Target, the small ribosomal subunit protein bS20 from Candidatus Dojkabacteria: MANTTSAKKAVRVSERRRSVNTRVSNSFKQARKAVTDAISAGDVKTAKSSLPKAYSQIDMAAKKGVIHKNTASRYKSRLSAKVKSAEATA

Starting nanobody, numbered sequentially like the target: EVKLVESGGGLVQPGGSLRLSCAASGSNVKIARMGWYRQTPGKQRDLVADIRYSGKTNYGDSVKGRFTISRDNTKNTVYLQMNSLKPEDTAVYYCYGRTFFGDDYWGQGTQVTVSS

Backbone model:
Amino acid sequence: MANTTSAKKAVRVSERRRSVNTRVSNSFKQARKAVTDAISAGDVKTAKSSLPKAYSQIDMAAKKGVIHKNTASRYKSRLSAKVKSAEATA
Amino acid sequence: EVKLVESGGGLVQPGGSLRLSCAASGSNVKIARMGWYRQTPGKQRDLVADIRYSGKTNYGDSVKGRFTISRDNTKNTVYLQMNSLKPEDTAVYYCYGRTFFGDDYWGQGTQVTVSS
Repeated sequence: MANTTSAKKAVRVSERRRSVNTRVSNSFKQARKAVTDAISAGDVKTAKSSLPKAYSQIDMAAKKGVIHKNTASRYKSRLSAKVKSAEATA
Repeated sequence: EVKLVESGGGLVQPGGSLRLSCAASGSNVKIARMGWYRQTPGKQRDLVADIRYSGKTNYGDSVKGRFTISRDNTKNTVYLQMNSLKPEDTAVYYCYGRTFFGDDYWGQGTQVTVSS
């Protein structure tokens, strides 16, 4: 008779990974939104000060495999360029 | 999406004055730079004046001392006070806006005619 202990462990591990991935995904999306919302409001200072946290959360998302490393690089580059453009236009 | 709505154009005698207004409406996006360009038939659009969110101004050489640009950031509205108008100022005047994201928007244009 097959042992179901390995199947129960696999379900618990899968559920924890989904929970972590959802939290990591939401965290980096919120951090990016904080930067872009500040830009929309013309608050360049807040946009600049929010950028390090957005980088950290994007890098964490890549570390956890939520996004590919190339995607993380593109998100950081685009976000930095938006802040730079807003700063220059102010 | 941002929409620019111009008003205040028309016909005026040389030496007269006009005041143009342009209101930005749409989303909550703030407009970093607002201003005015003008175009006569067969020529490209020329900068008349622009004003940054900070209040810093920039004027075309032909209008310095005669035109004054200002803005009200709470209304997302730019104003152009045009004094000592000359026949050479006859053109279609276009409102221009650039968001902090770098997106450009143009109004439909308003005709200013200085009769000679």

The site spans two helical stretches of the target, one around Thr36 to Val44 with a turn at Gly42, the other running up to the terminal Ala90. All structures here are computed, and every binding outcome is inferred from them without measurement.

What happens with F101P? The binder's Phe101, in CDR3, rests against the target's Thr36, Ile39, Ser40 and Lys82. The variant is a poorer predicted binder than the start and has no reliable pose. Proline offers less surface and constrains the backbone, and either could unsettle the loop.

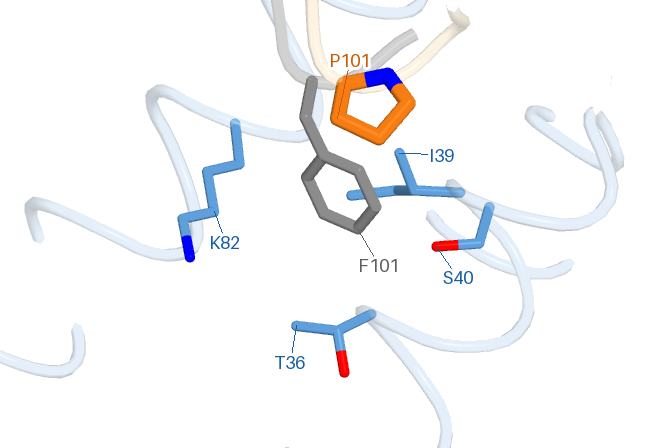
F101P beside Thr36, Ile39, Ser40 and Lys82, with the old side chain gray, the new one orange and target residues blue. Only one of the repeated predictions is pictured each time, with dashes for its possible hydrogen bonds; a bond that most other predictions lack is treated as absent in the text.

How does S54D fare? Ser54, in CDR2, only grazes the target's Ala90. This too is a poorer predicted binder, with an uncertain placement. A negative charge near the target's terminal carboxylate may be unwelcome.

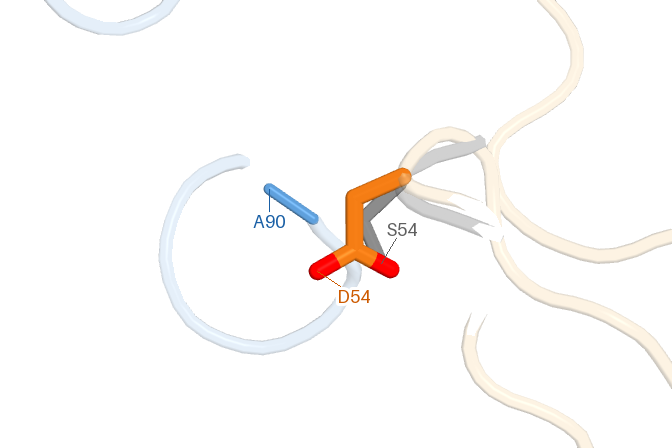
S54D near Ala90, overlaid on the earlier pose.

What about R52Y? CDR2's Arg52 hydrogen-bonds to the target backbone at Ala88 and Thr89 and leans on Ala90. The mutation yields a poorer predicted binder that cannot be placed with confidence. Helix ends expose carbonyl oxygens, which arginine probably serves better than a rigid, neutral ring.

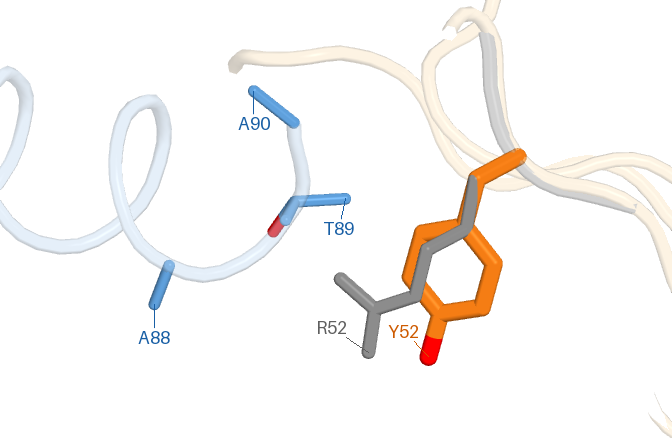
R52Y near Ala88, Thr89 and Ala90, overlaid on the earlier pose.

And K30Y? Lys30, in CDR1, makes a backbone-to-backbone hydrogen bond with the target's Ser40 and touches Ala41. Again we get a poorer predicted binder without a settled pose. Tyrosine could make the same backbone bond, so its bulk or lack of charge is the likelier problem.

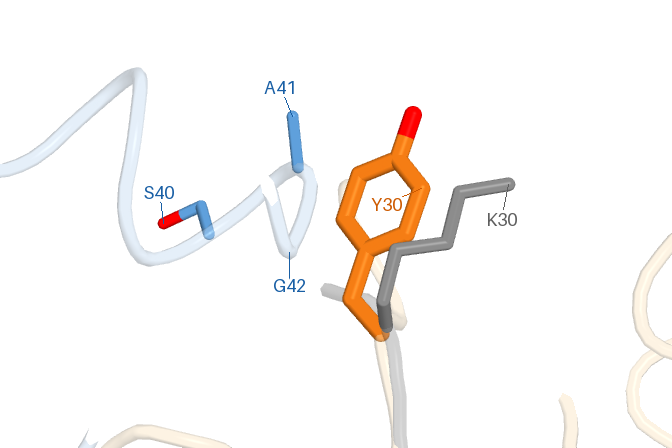
K30Y near Ser40, Ala41 and Gly42, overlaid on the earlier pose.

What do A32V, F100L and F101Y do together? The binder's Ala32 touches the target's Thr89, Phe100 lies against Ile39, Gly42, Val44, Ala86 and Ala90, and Phe101 covers the patch around Thr36. The result is a poorer predicted binder with no dependable pose. Leucine may fill the hydrophobic patch less well than a ring, but the mutations cannot be judged separately.

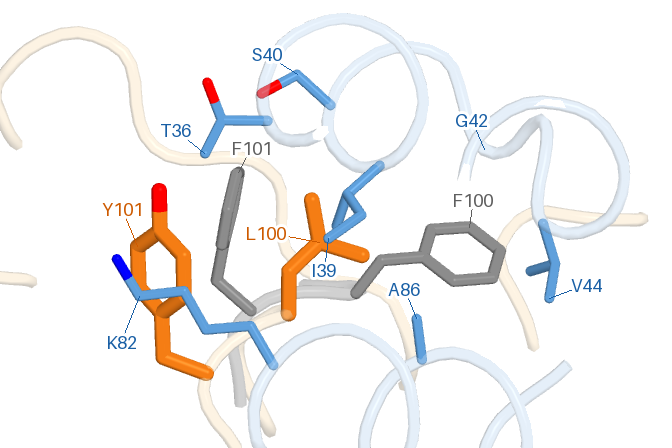
F100L and F101Y among Thr36, Ile39, Ser40, Val44 and Ala86.

What do K30R, F100Y and F101H do together? They replace the lysine beside the target's Ser40 and Ala41 and both phenylalanines flanking Ile39. This variant is a far better predicted binder, and all three mutations carry forward. Arg30 keeps the Ser40 bond, adds one to the Ala41 backbone and reaches Gly42. Tyr100 packs as phenylalanine did. His101 lies on Thr36, Ile39 and Ser40, hydrogen-bonding to the Thr36 and Ser40 backbones and the Ser40 side chain. These new bonds plausibly help, although Ala32 loses its packing on Thr89 and Arg52 its bonds to Ala88 and Thr89. This comparison cannot divide the credit.

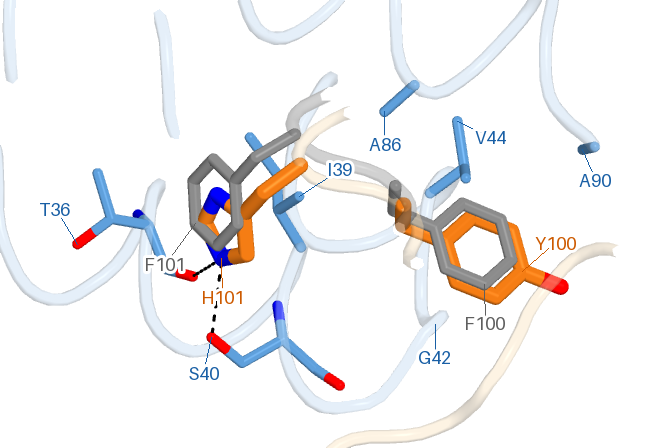
F100Y and F101H among Thr36, Ile39, Ser40, Val44 and Ala86.

Where does R33T lead? In the best design so far, CDR1's Arg33 hydrogen-bonds to the target's Thr89 backbone. It leads to a poorer predicted binder. Thr33 hardly reaches Thr89, and although Arg52 now bonds there and Tyr100 packs against it, they apparently do not make up for the long arginine.

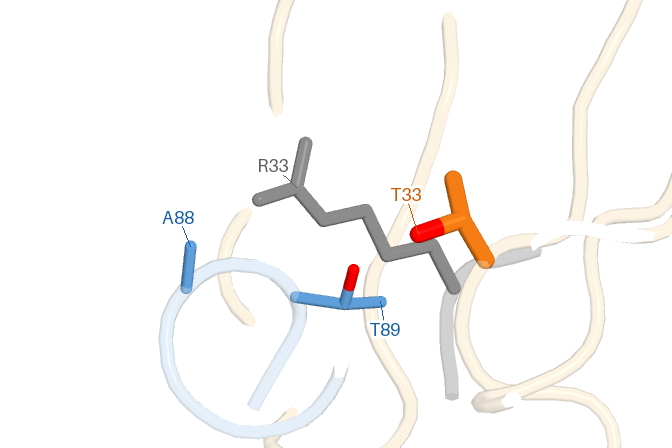
R33T beside Ala88 and Thr89.

What should we expect from Y100N? The binder's Tyr100 sits against the target's Ile39, Gly42, Val44, Ala86 and Ala90. The variant is a far poorer predicted binder, with no trustworthy pose. A small polar amide probably cannot cover this largely nonpolar surface.

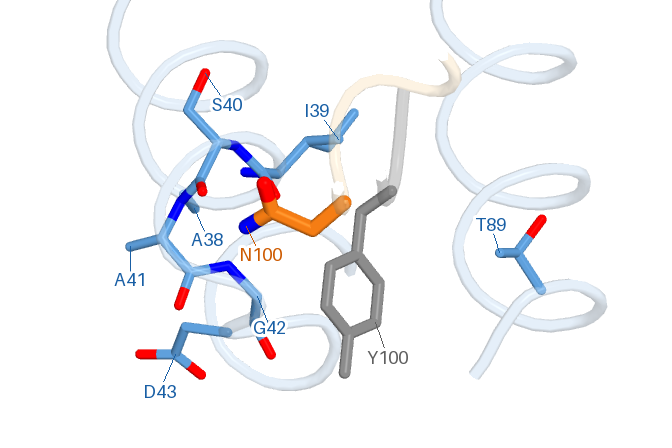
Y100N near Ile39, Gly42 and Thr89, overlaid on the earlier pose.

How about R98K? Arg98, in CDR3, just brushes the target's Thr89. Here we get a better predicted binder, which becomes the best design so far. Lys98 packs against Thr89, perhaps because its slimmer tip fits more easily while keeping the charge.

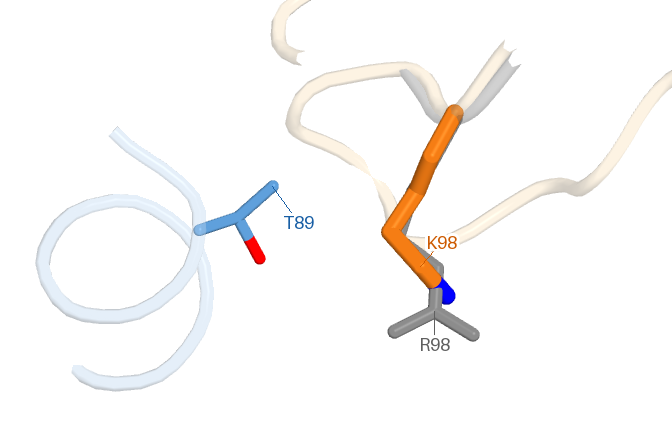
R98K beside Thr89.

What follows from R33N? The binder's Arg33 now bonds to the target backbone at both Ala88 and Thr89 and rests on Thr89. A poorer predicted binder follows. Asn33 makes no lasting contact, so, like threonine, it seems too short for the job.

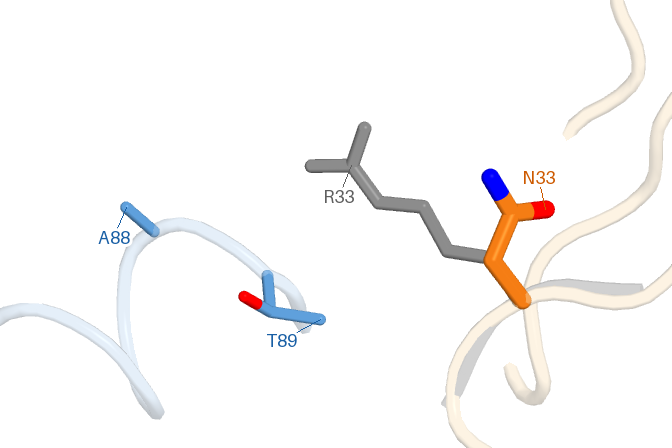
R33N beside Ala88 and Thr89.

What does Y100F change? It removes only the hydroxyl from the binder's ring on the target's Ile39, Gly42, Val44, Ala86 and Ala90. The variant is a far poorer predicted binder. Phe100 touches the same residues, but elsewhere Arg33 loses its bond to Thr89, Arg52 its bond to Ala90, and His101 its packing on Thr36. The hydroxyl matters here, perhaps by positioning the loop, though no direct bond to the target explains why.

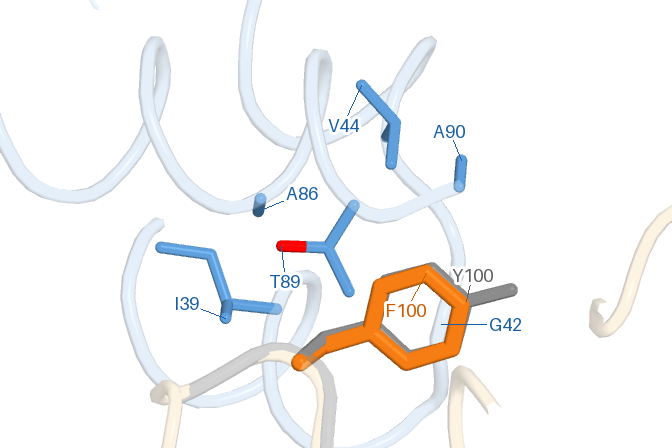
Y100F among Ile39, Gly42, Val44, Ala86 and Ala90.

And R33P? It replaces the binder arginine that bonds to the target's Ala88 and Thr89. This gives a far poorer predicted binder whose position is uncertain. Proline cannot donate those hydrogen bonds and may also distort the nanobody's backbone.

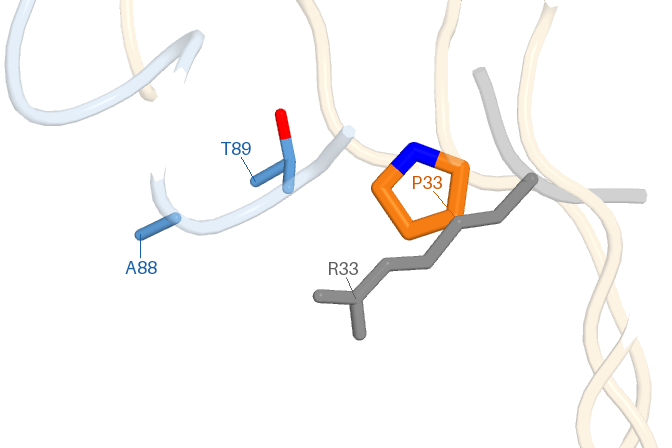
R33P beside Ala88 and Thr89.

What comes of G102T? Gly102, in CDR3, has no consistent contact with the target. The variant is a better predicted binder, and Thr102 is kept. It packs against the target's Ser85, so a small side chain seems to fill unused space and may also steady the loop.

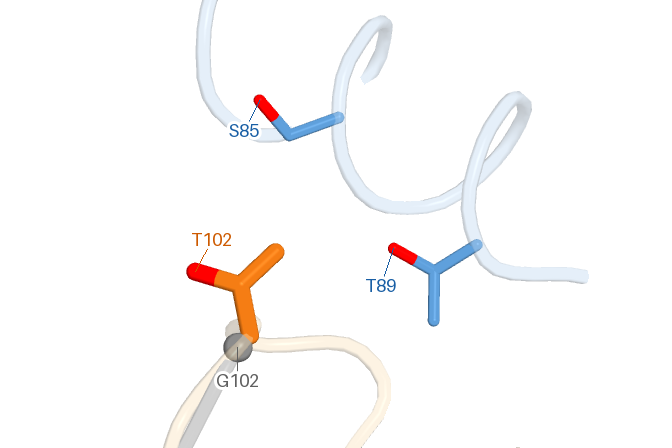
G102T beside Ser85 and Thr89.

How does T102N compare? It replaces that threonine on the target's Ser85. The variant is an about equally good predicted binder, so threonine stays. Asn102 hydrogen-bonds to the Ser85 backbone and the Ser85 and Thr89 side chains, while Arg52 loses its packing on Ala90. Bonds gained may simply offset packing lost.

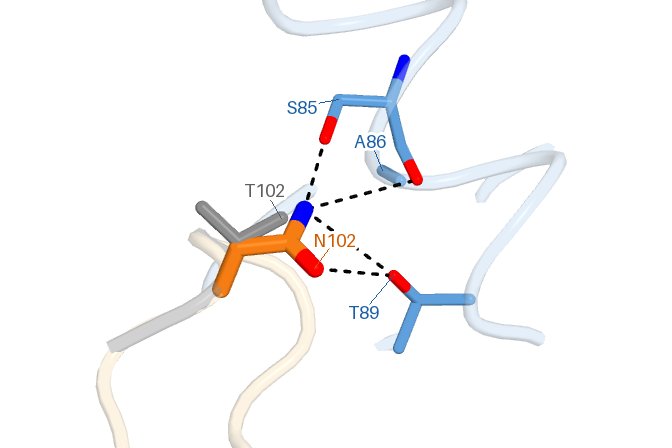
T102N beside Ser85, Ala86 and Thr89.

What if R30K, Y100F and H101F restore the starting residues? Arg30 bonds to the target's Ser40 and Ala41, Tyr100 covers the patch around Ile39 and Val44, and His101 bonds to Thr36 and Ser40. Out comes a far poorer predicted binder. Lys30 loses the Ala41 bond and the Gly42 contact, and Phe101 packs without hydrogen bonds. New contacts, Phe100 with Ala86, Ala32 with Thr89 and Arg52 with Ala88, do not compensate. Since Y100F alone was very costly, the share of the other two remains unknown.

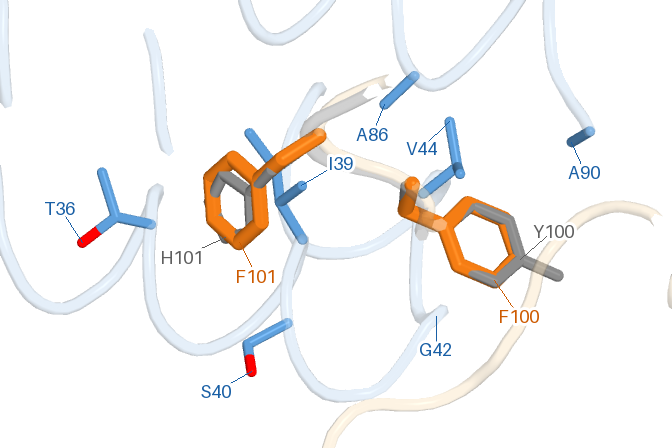
Y100F and H101F among Thr36, Ile39, Ser40, Val44 and Ala86.

What about N28W, A32T and R33N, all in CDR1? Asn28 skims the target's Ser40, Ala32 skims Thr89, and Arg33 bonds to Ala88 and Thr89. The combination is a far poorer predicted binder with no clear pose. R33N already hurt on its own, and the larger neighbours may add crowding.

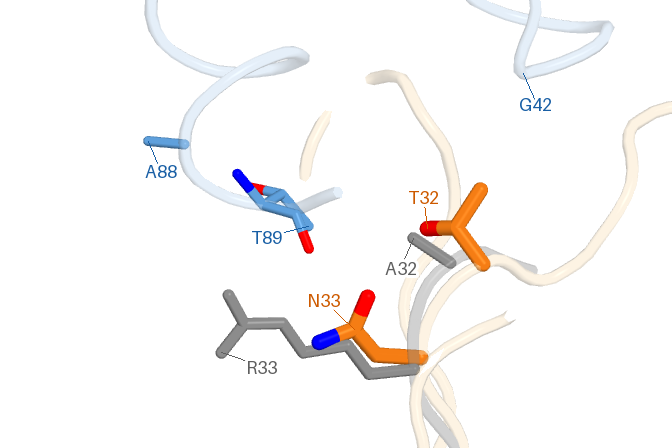
R33N and A32T near Gly42, Ala88 and Thr89, overlaid on the earlier pose.

How do V29F, A32Y and Y100L fare? The binder's Val29 and Ala32 lightly touch the target's Ser40 and Thr89 respectively, and Tyr100 lies on Ile39, Gly42, Val44 and Ala90. They make a far poorer predicted binder that finds no reliable position. Losing tyrosine is a likely contributor, though the new CDR1 rings could also be too large.

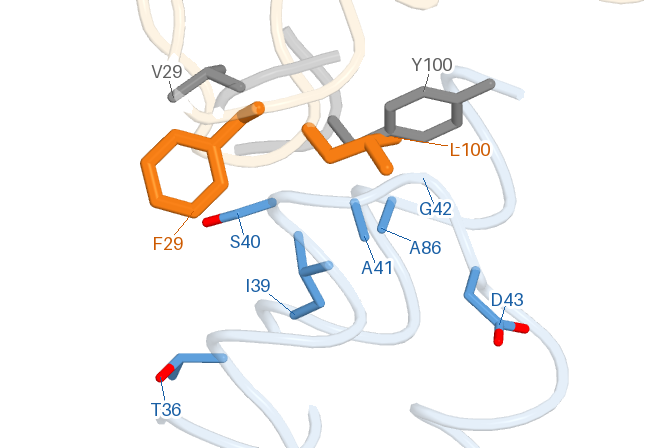
Y100L and V29F near Thr36, Ile39, Ser40 and Ala86, overlaid on the earlier pose.

And R30Q, R33I and Y100L? The binder's arginines bond to the target backbone at Ser40 and Ala41 and at Ala88 and Thr89, while the tyrosine packs between the helices. This variant is a far poorer predicted binder, again without a convincing pose. It probably weakens both polar anchors and the central packing at once, though no single mutation can be blamed.

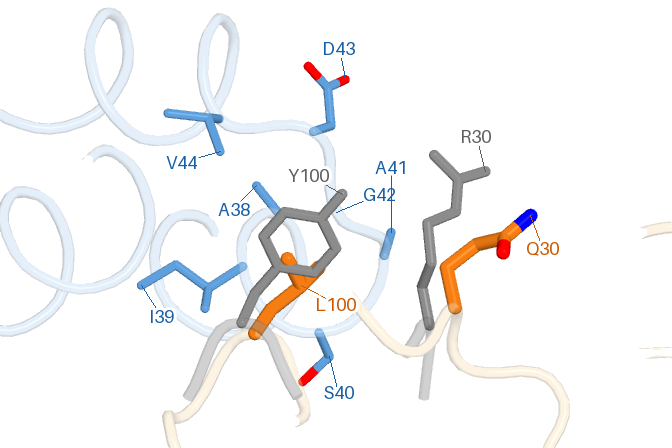
Y100L and R30Q near Ile39, Ser40, Ala41 and Val44, overlaid on the earlier pose.

The best design overall carries K30R, R98K, F100Y, F101H and G102T. It is a far better predicted binder than the start, with a confidently modelled interface.

Its sequence: EVKLVESGGGLVQPGGSLRLSCAASGSNVRIARMGWYRQTPGKQRDLVADIRYSGKTNYGDSVKGRFTISRDNTKNTVYLQMNSLKPEDTAVYYCYGKTYHTDDYWGQGTQVTVSS

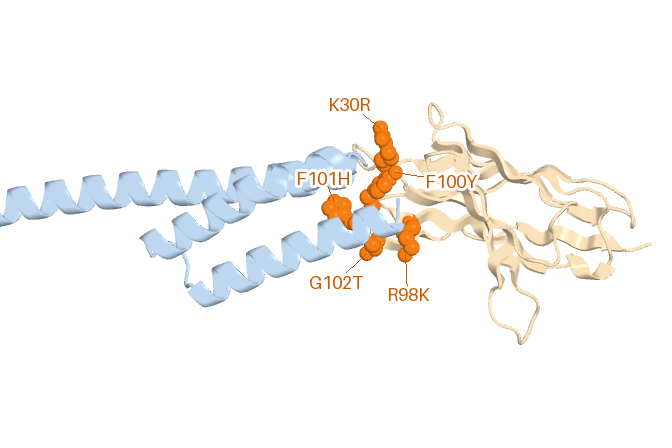
The final complex, with the target pale blue, the binder pale orange and the changed side chains as orange spheres.

So what does this target want? The predictions favor tyrosine at binder position 100, covering the target's Ile39, Gly42, Val44 and Ala90. They favor long, positively charged hydrogen-bond donors at the helix ends: Arg33 for the Ala88 and Thr89 backbone, and Arg52 for Ala90. Arg30 at Ala41 and His101 at Thr36 and Ser40 fit this taste for backbone bonds, though neither was tested alone. At the edge, lysine at 98 suits Thr89, and threonine or asparagine at 102 suits Ser85. The predictions argue against shortening Arg33, replacing Tyr100 even with phenylalanine, and placing proline at 33 or 101, tyrosine at 30 or 52, or aspartate at 54.